Refining a nanobody against a desulfoferrodoxin domain

The nanobody covered a patch of beta strands and neighbouring loops, where hydrophobic side chains lay among charged and polar ones. This surface belonged to a desulfoferrodoxin ferrous iron-binding domain-containing protein from Nitrospirota.

Target sequence: MNRLSSRESPSALEQKHVPAIKAPDTVQAGAWFDVRINVGFMQEHPSTPEHWITKIKLLIDGSEAAESEFKKGGITSSNTVLSIKLASNARLEAIEHCNLHGTWISDPVDIKVT

Starting nanobody: QVQLVESGGGSVQAGGSLRLSCAASGYYDDIIGIAWFRQAPGKGDERVAVIYTWKDITNYADSVKGRFTISQDNAKNTVYLQMNSLKPEDTALYYCASRSLYTQGGSYKNWGQGTQVTVSS

Predicted complex (target, then binder):
Amino acid sequence: MNRLSSRESPSALEQKHVPAIKAPDTVQAGAWFDVRINVGFMQEHPSTPEHWITKIKLLIDGSEAAESEFKKGGITSSNTVLSIKLASNARLEAIEHCNLHGTWISDPVDIKVT
Amino acid sequence: QVQLVESGGGSVQAGGSLRLSCAASGYYDDIIGIAWFRQAPGKGDERVAVIYTWKDITNYADSVKGRFTISQDNAKNTVYLQMNSLKPEDTALYYCASRSLYTQGGSYKNWGQGTQVTVSS
């Protein structure tokens, strides 16, 4: 599993592959909210028939909760929005798979539930 | 829409320091990164430093590494560029620019007007 090694001067490979997660810091228990996940927010990742991000997975407290699969390179982008609801505080992580450069995980995002 | 306003430019002797500010207003929640660019007379634009507001990831042009530091204050929606050990070659018009998570592909959509930095020998 690959991940960001340093927040200062990330490598070109890290800039293209490390996912970002955008979600509210605090949500109400039982209320739906959006989790936005992007690969390539620092530097665009290619999308060609031979080289693309094939899937993005959302992890909640280390367990897989949802997946977006991108079946056609050259046509799909590495961006997805997933709606979820939570009963209690949770830690979100995103995993992506690149068919040439392997599997990459985001830094965690903590959600407070009130 | 995002509006960006630079401040802190001016004249300084070589070896001196300046701190630039880039204040953002509008739909700030959409911003994933803010960069400083500079344009010297007769030269193209150079991205000097970038901060990705998600997790404070930073990157610098080789020409300024070790001398310039980019940072942010989320409470004020402001990004700073601390410029130390300034050289005459740093003389340029400095701009900040923003990009959002929703814009795939690295484009900067919003640009400030710029602030002049002049470094005399």

All structures and binding effects were computed, not measured, and may be mistaken. Numbering is sequential along each chain rather than by an antibody scheme. Every swap was made in the best binder so far, called the incumbent.

Trial 1 made Y52R+R99A+L101I. The binder's Tyr52 had rested on target Phe41 and Met42, Arg99 had hydrogen-bonded to the Phe41 backbone, and Leu101 had touched target Lys22, Arg36 and Asn38. Predicted binding came out far weaker than for the incumbent. No reliable pose emerged, and no single swap could be blamed.

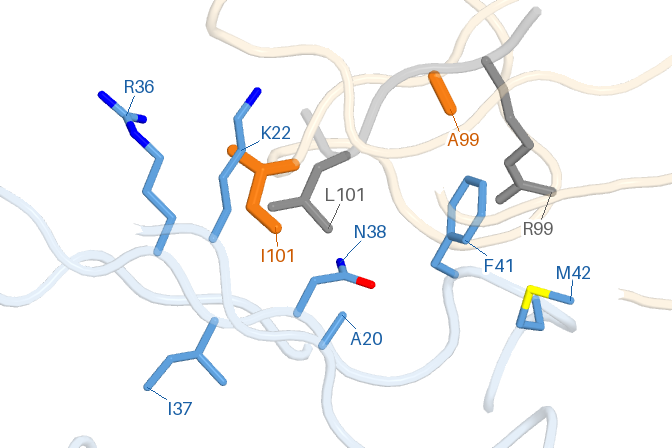
L101I and R99A near target Arg36, Asn38 and Phe41, with old side chains gray, new ones orange and target residues blue. Throughout, dashed lines are the polar contacts of just the one model drawn; only those that persist from model to model count as bonds in the text.

Trial 2 made K55G+Y102L. The binder's Lys55 had contacted target Arg7, Asp107 and Pro108, while Tyr102 had hydrogen-bonded to target Arg36. Calculations indicated that the pair disfavored complex formation. In a shifted pose, Gly55 bonded to Arg7 through its backbone and Leu102 found no lasting partner, so either lost side chain may have mattered.

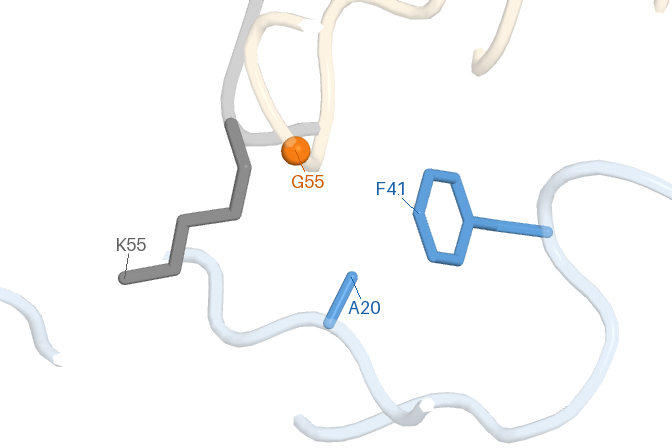
K55G near target Ala20 and Phe41, with the old binder laid onto the new pose.

Trial 3, D56E, lengthened a residue that grazed target Arg7. This binder was predicted to grip about the same, and the incumbent stayed. Glutamate also just brushed Arg7, suggesting that the extra reach offered nothing.

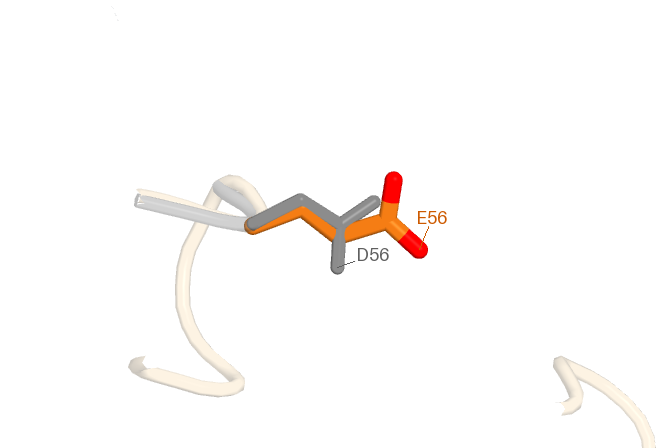
D56E, with no target residue close enough to draw.

Trial 4 made I32Y+I57Y. The binder's Ile32 had touched target Phe41, and Ile57 had nestled among target Leu4, Arg7, Pro10, Phe41 and Met42. With both swaps applied, binding was expected to drop sharply. The complex could not be modelled confidently; perhaps one or both rings were too bulky.

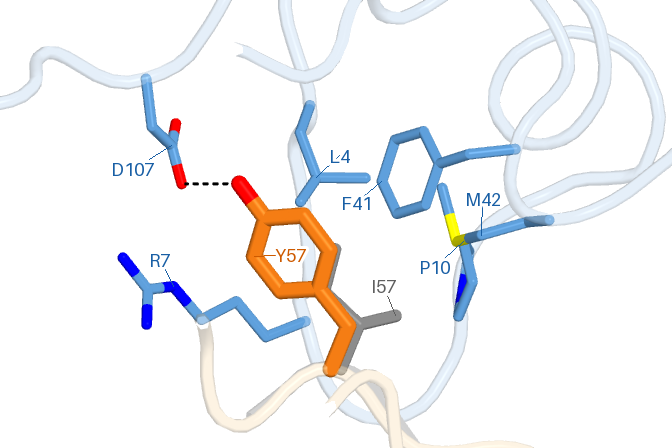
I57Y among target Leu4, Arg7, Pro10, Phe41 and Met42.

Trial 5, W54M, replaced a CDR2 tryptophan that lay against target Ala20 and Phe41 and hydrogen-bonded to the backbone of target Ile21. The swap was neutral for predicted binding and was not kept. Methionine only skimmed target Ile21 and Lys22, so the contacts did not explain the tolerance.

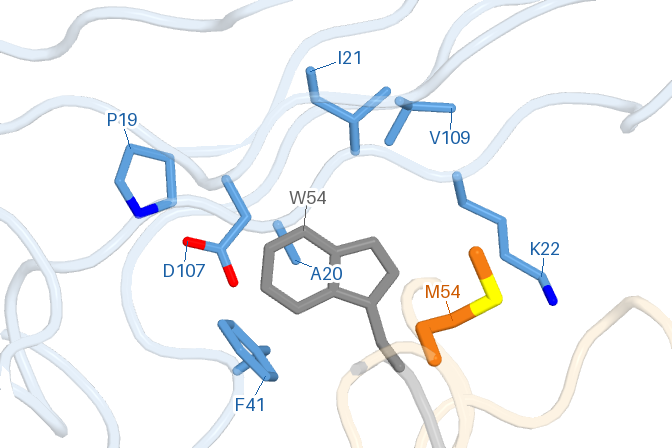
W54M near target Ala20, Ile21, Lys22 and Phe41.

Trial 6, I57L+Q104Y, changed the nestled isoleucine and a CDR3 glutamine that brushed target Asn38, Glu44 and Asn79. Computed binding came out much weaker than for the incumbent. Without a dependable pose, either swap remained suspect.

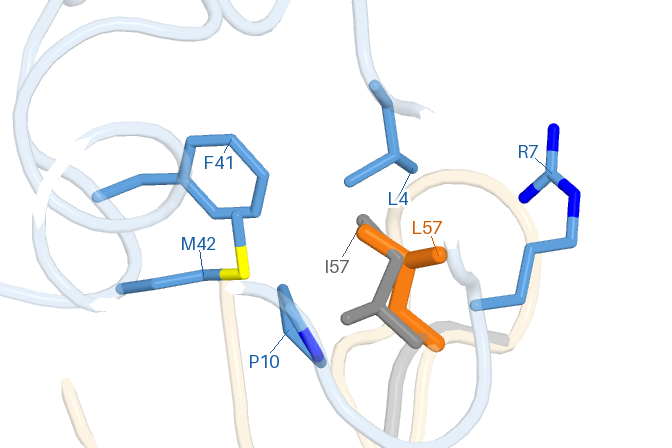
I57L near target Arg7, Phe41 and Met42.

Trial 7 made I57L alone, beside target Phe41 and Met42. Calculations indicated that it strongly disfavored complex formation, again leaving no credible pose. This swap could therefore account for the previous loss. Leucine matches isoleucine in size but branches farther from the backbone, so shape probably mattered here.

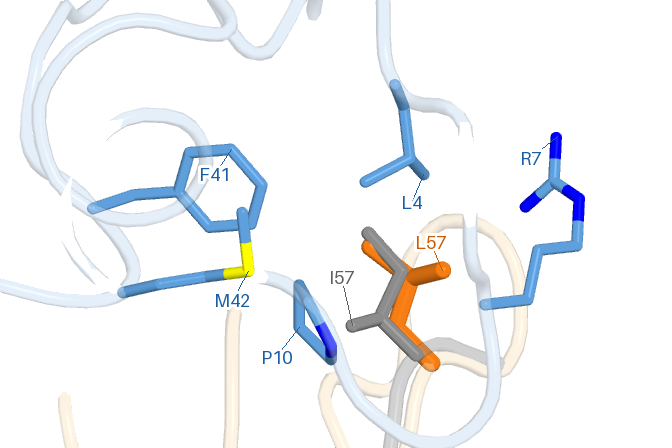
I57L amid target Leu4, Arg7, Pro10, Phe41 and Met42.

Trial 8 made G33A+L101M. The binder's Gly33 had no consistent partner, while Leu101 had leaned on target Lys22, Arg36 and Asn38. This binder was predicted to grip better and became the incumbent. Met101 lay against target Arg36 and Asn79, bonding to the latter through its own backbone. The pose shifted, giving binder Asp30 a salt bridge to Arg36 and taking binder Trp54 off target Phe41. Flexible methionine may have fitted the strands better, though alanine could have helped by shaping the binder.

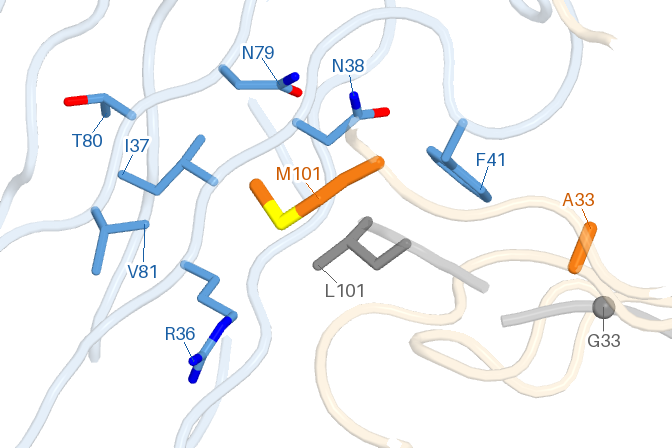
L101M and G33A with target Arg36, Asn38, Phe41 and Asn79.

Trial 9 made I57L+R99D. The binder's Ile57 now sat against target Arg7, Phe41 and Met42, and Arg99 still bonded to the Phe41 backbone. With these swaps, binding was expected to fall steeply. No trustworthy pose remained. Leucine had already been damaging alone, so the cost of the charge reversal was unclear.

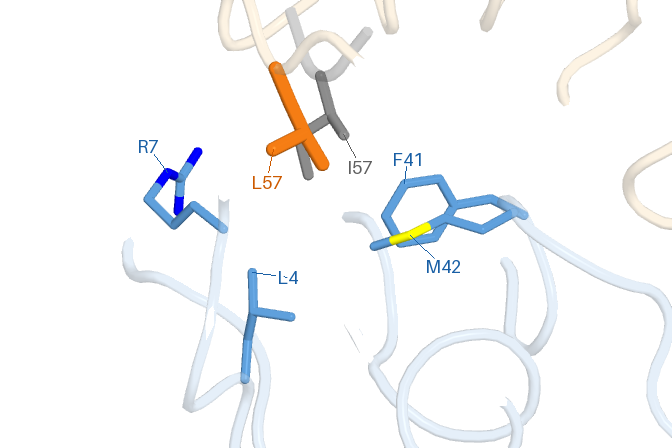
I57L beside target Leu4, Arg7, Phe41 and Met42.

Trial 10 made K55V. The lysine had touched target Ala20 and Phe41 and formed a salt bridge with target Asp107; its backbone bonded to target Arg7, whose positive charge lay near its own. The swap greatly helped predicted binding and was carried forward. Valine kept the backbone bond and both hydrophobic contacts. Relief from charge repulsion, with a compact nonpolar side chain, probably outweighed the lost salt bridge.

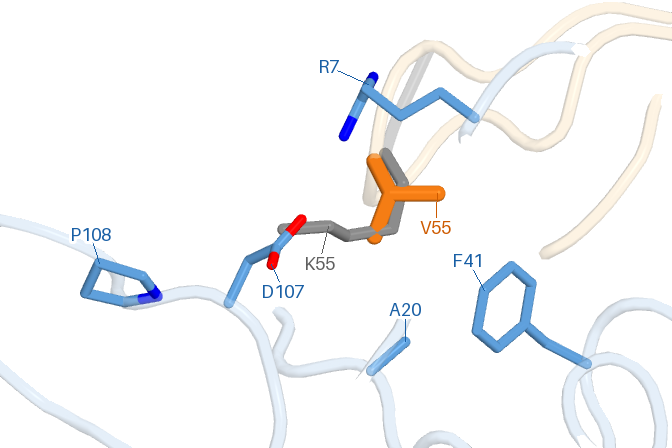
K55V near target Arg7, Ala20, Phe41 and Asp107.

Trial 11 made D56G+T103S+Q104P. The backbone of binder Asp56 had bonded to target Arg7, while the other two residues had grazed target Glu44. Modelled binding came out about equal to that of the incumbent, which stayed. Gly56 only brushed Arg7 and the Glu44 contacts faded, but binder Ile57 regained a contact with target Met42, possibly compensating.

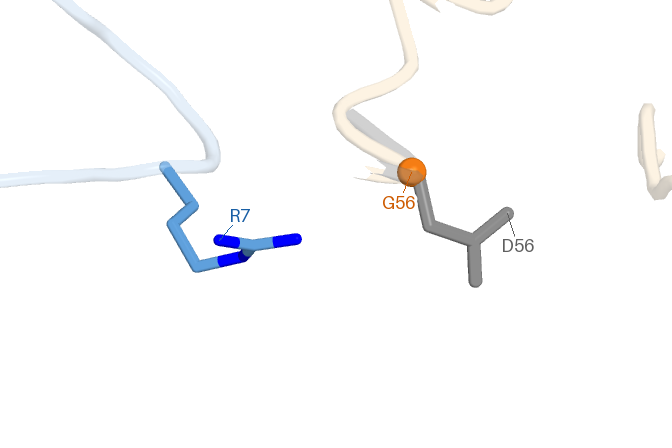
D56G beside target Arg7.

Trial 12, Y52D, replaced the CDR2 ring resting on target Phe41 and Met42. Calculations indicated that it heavily disfavored complex formation. Aspartate still touched both and bonded to the Met42 backbone, but binder Ile32 and Arg99 lost their holds on Phe41. Placing a charge against hydrophobic side chains was probably costly.

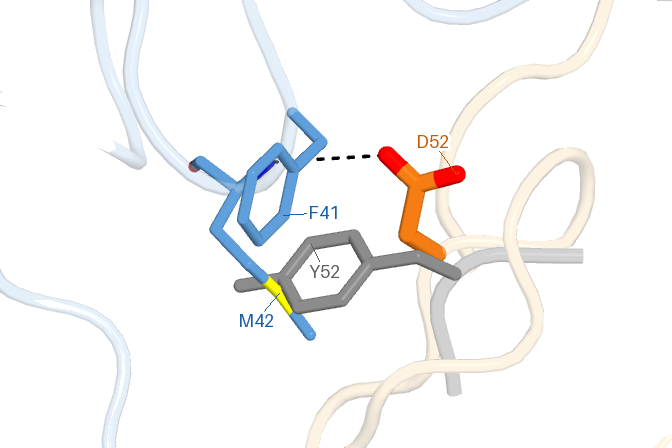
Y52D against target Phe41 and Met42.

Trial 13 made Y52L+R99Q+Y102S. The first two positions had engaged target Phe41, while binder Tyr102 had skimmed target Asn79 and Val81. This binder was predicted to grip far worse. Its placement was uncertain, though disturbing two partners of Phe41 at once was a plausible cause.

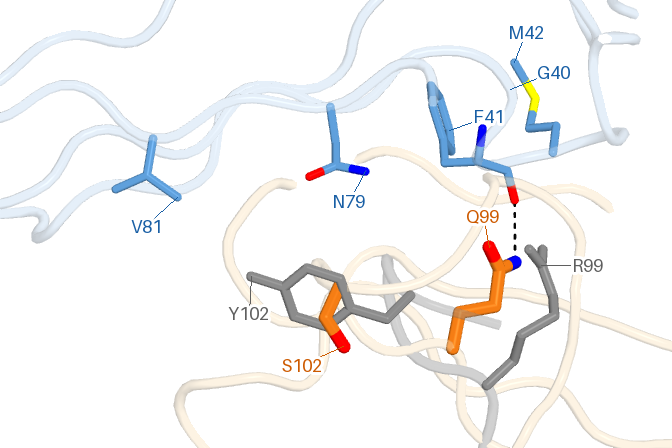
R99Q and Y102S with target Phe41, Met42, Asn79 and Val81.

Trial 14 made Y52V+W54Q. The tyrosine had covered target Phe41 and Met42, and the tryptophan now spanned target Ala20 to Lys22 and Arg36 to Asn38. With both replaced, binding was expected to go down. Valine kept the tyrosine's partners, but the pose moved, putting glutamine by target Ile21, Lys22, Ala23 and Val109. Binder Val55 lost its hydrophobic contacts, suggesting that one or both rings had helped seat CDR2.

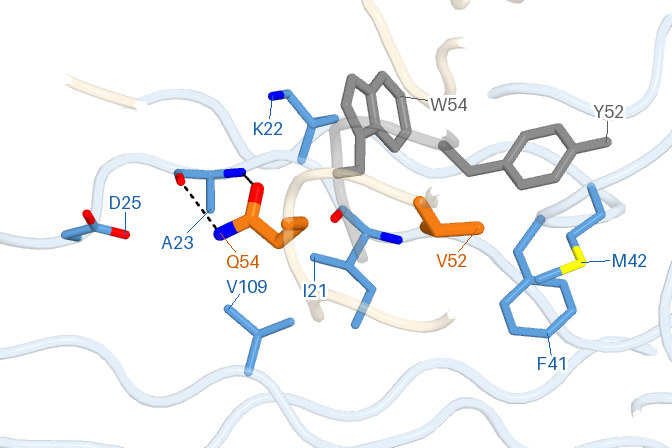
W54Q and Y52V with target Ile21, Lys22, Phe41 and Met42.

Trial 15, Y52S, removed only the ring over target Phe41 and Met42. The swap hurt predicted binding. Serine touched Phe41 and bonded to its backbone but no longer reached Met42, and binder Asp30 lost its salt bridge. The new hydrogen bond apparently could not replace a broad aromatic surface.

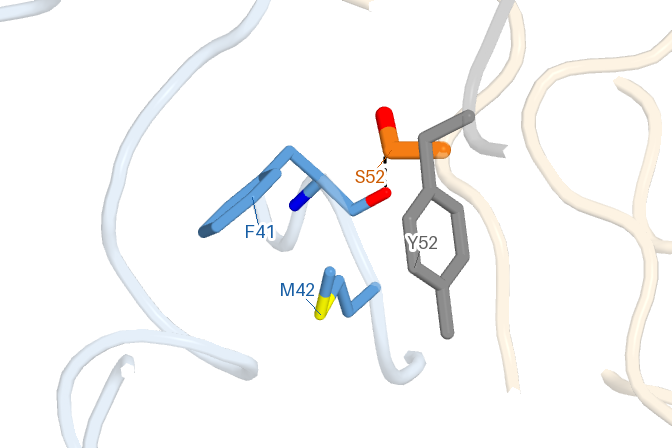
Y52S beside target Phe41 and Met42.

Trial 16 made D29Y+I32W+M101D. The aspartate had grazed target Lys22 and Arg36, the isoleucine had touched target Phe41, and the methionine had held target Arg36 and Asn79. Predicted binding came out weaker than for the incumbent. In an altered pose, the backbone of binder Tyr29 bonded to Lys22, Trp32 met target Ala20, Lys22 and Asn38, and binder Asp101 had no stable partner. Losing the methionine contacts and binder Asp30's salt bridge may have outweighed the gains.

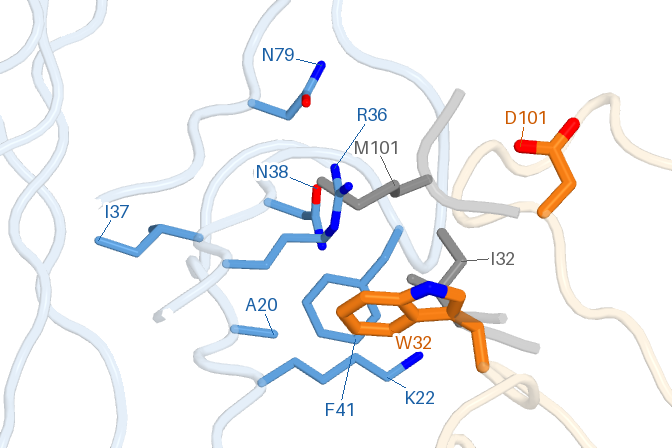
I32W and M101D with target Lys22, Arg36, Phe41 and Asn79.

Trial 17 made Y27E+I31V+Q104S. Neither CDR1 residue had touched the target consistently, and the glutamine had only brushed target Glu44. Calculations indicated that the trio favored complex formation, making this the incumbent. The new residues stayed just as peripheral, while binder Asp29 gained contact with target Arg36 and binder Gly106 lost a backbone bond to Glu44. These contacts did not clearly explain the gain.

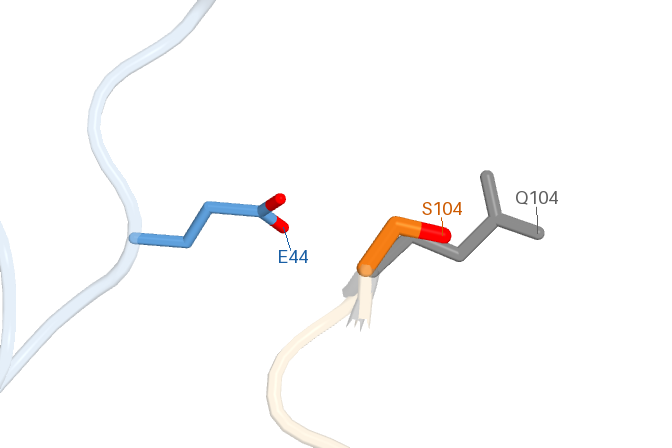
Q104S near target Glu44.

Trial 18, Y52I, put a branched hydrophobic residue in place of the ring on target Phe41 and Met42. This binder was predicted to grip worse. Isoleucine touched both, but binder Ile57 came away from Phe41, suggesting that hydrophobicity alone did not reproduce tyrosine's fit.

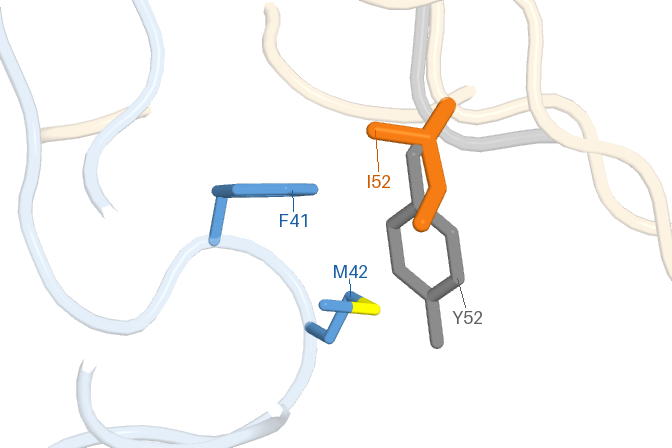
Y52I next to target Phe41 and Met42.

Trial 19, D30K, reversed the charge of the CDR1 residue paired with target Arg36. With this swap, binding was expected to decline. Lysine still lay against Arg36, but the salt bridge was gone, and attraction had probably become repulsion.

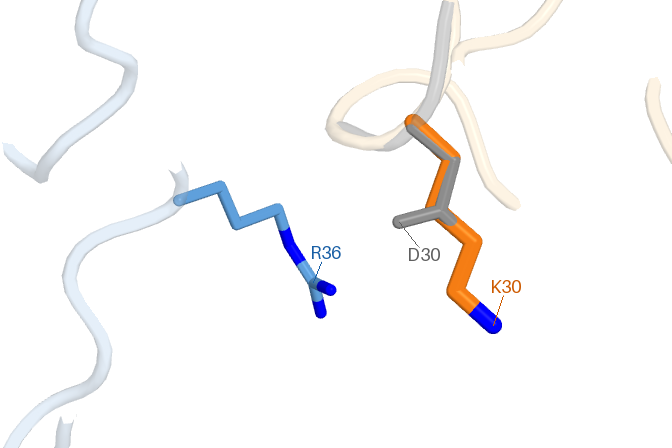
D30K beside target Arg36.

The best design was the incumbent from trial 17, carrying Y27E+I31V+G33A+K55V+L101M+Q104S. It was predicted to bind far better than the start, with a confidently modelled interface.

Final nanobody: QVQLVESGGGSVQAGGSLRLSCAASGEYDDVIAIAWFRQAPGKGDERVAVIYTWVDITNYADSVKGRFTISQDNAKNTVYLQMNSLKPEDTALYYCASRSMYTSGGSYKNWGQGTQVTVSS

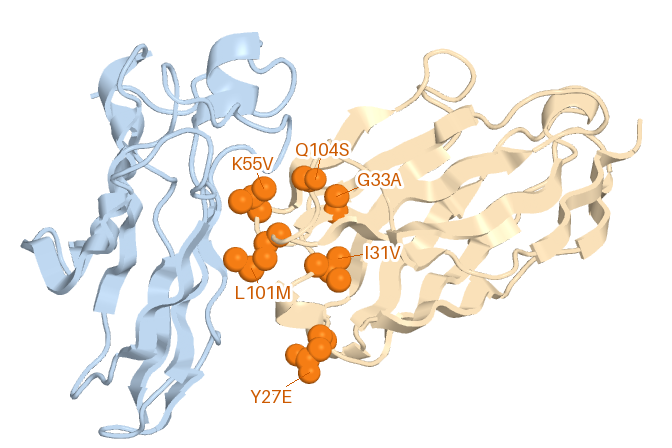
The whole final complex, with the target pale blue, the binder pale orange and side chains that differ from the start as orange spheres.

The predictions favored a binder that surrounded target Phe41 and Met42 with closely fitting side chains. On the binder, that meant tyrosine at 52, isoleucine at 57 and a small, uncharged valine at 55, supported by Ile32 and by Arg99's hydrogen bond to the target backbone. Across the target's strands, the preferred design laid down Trp54 and met target Arg36 with an acid at 30 and methionine at 101, although that methionine was never tested alone and Trp54 was replaceable in the starting pose. Binder positions 56, 103 and 104 tolerated change. The predictions argued against positive charge near target Arg7 or Arg36, against trading the ring at 52 for a charged, small or aliphatic side chain, and against even the modest reshaping of isoleucine to leucine at 57.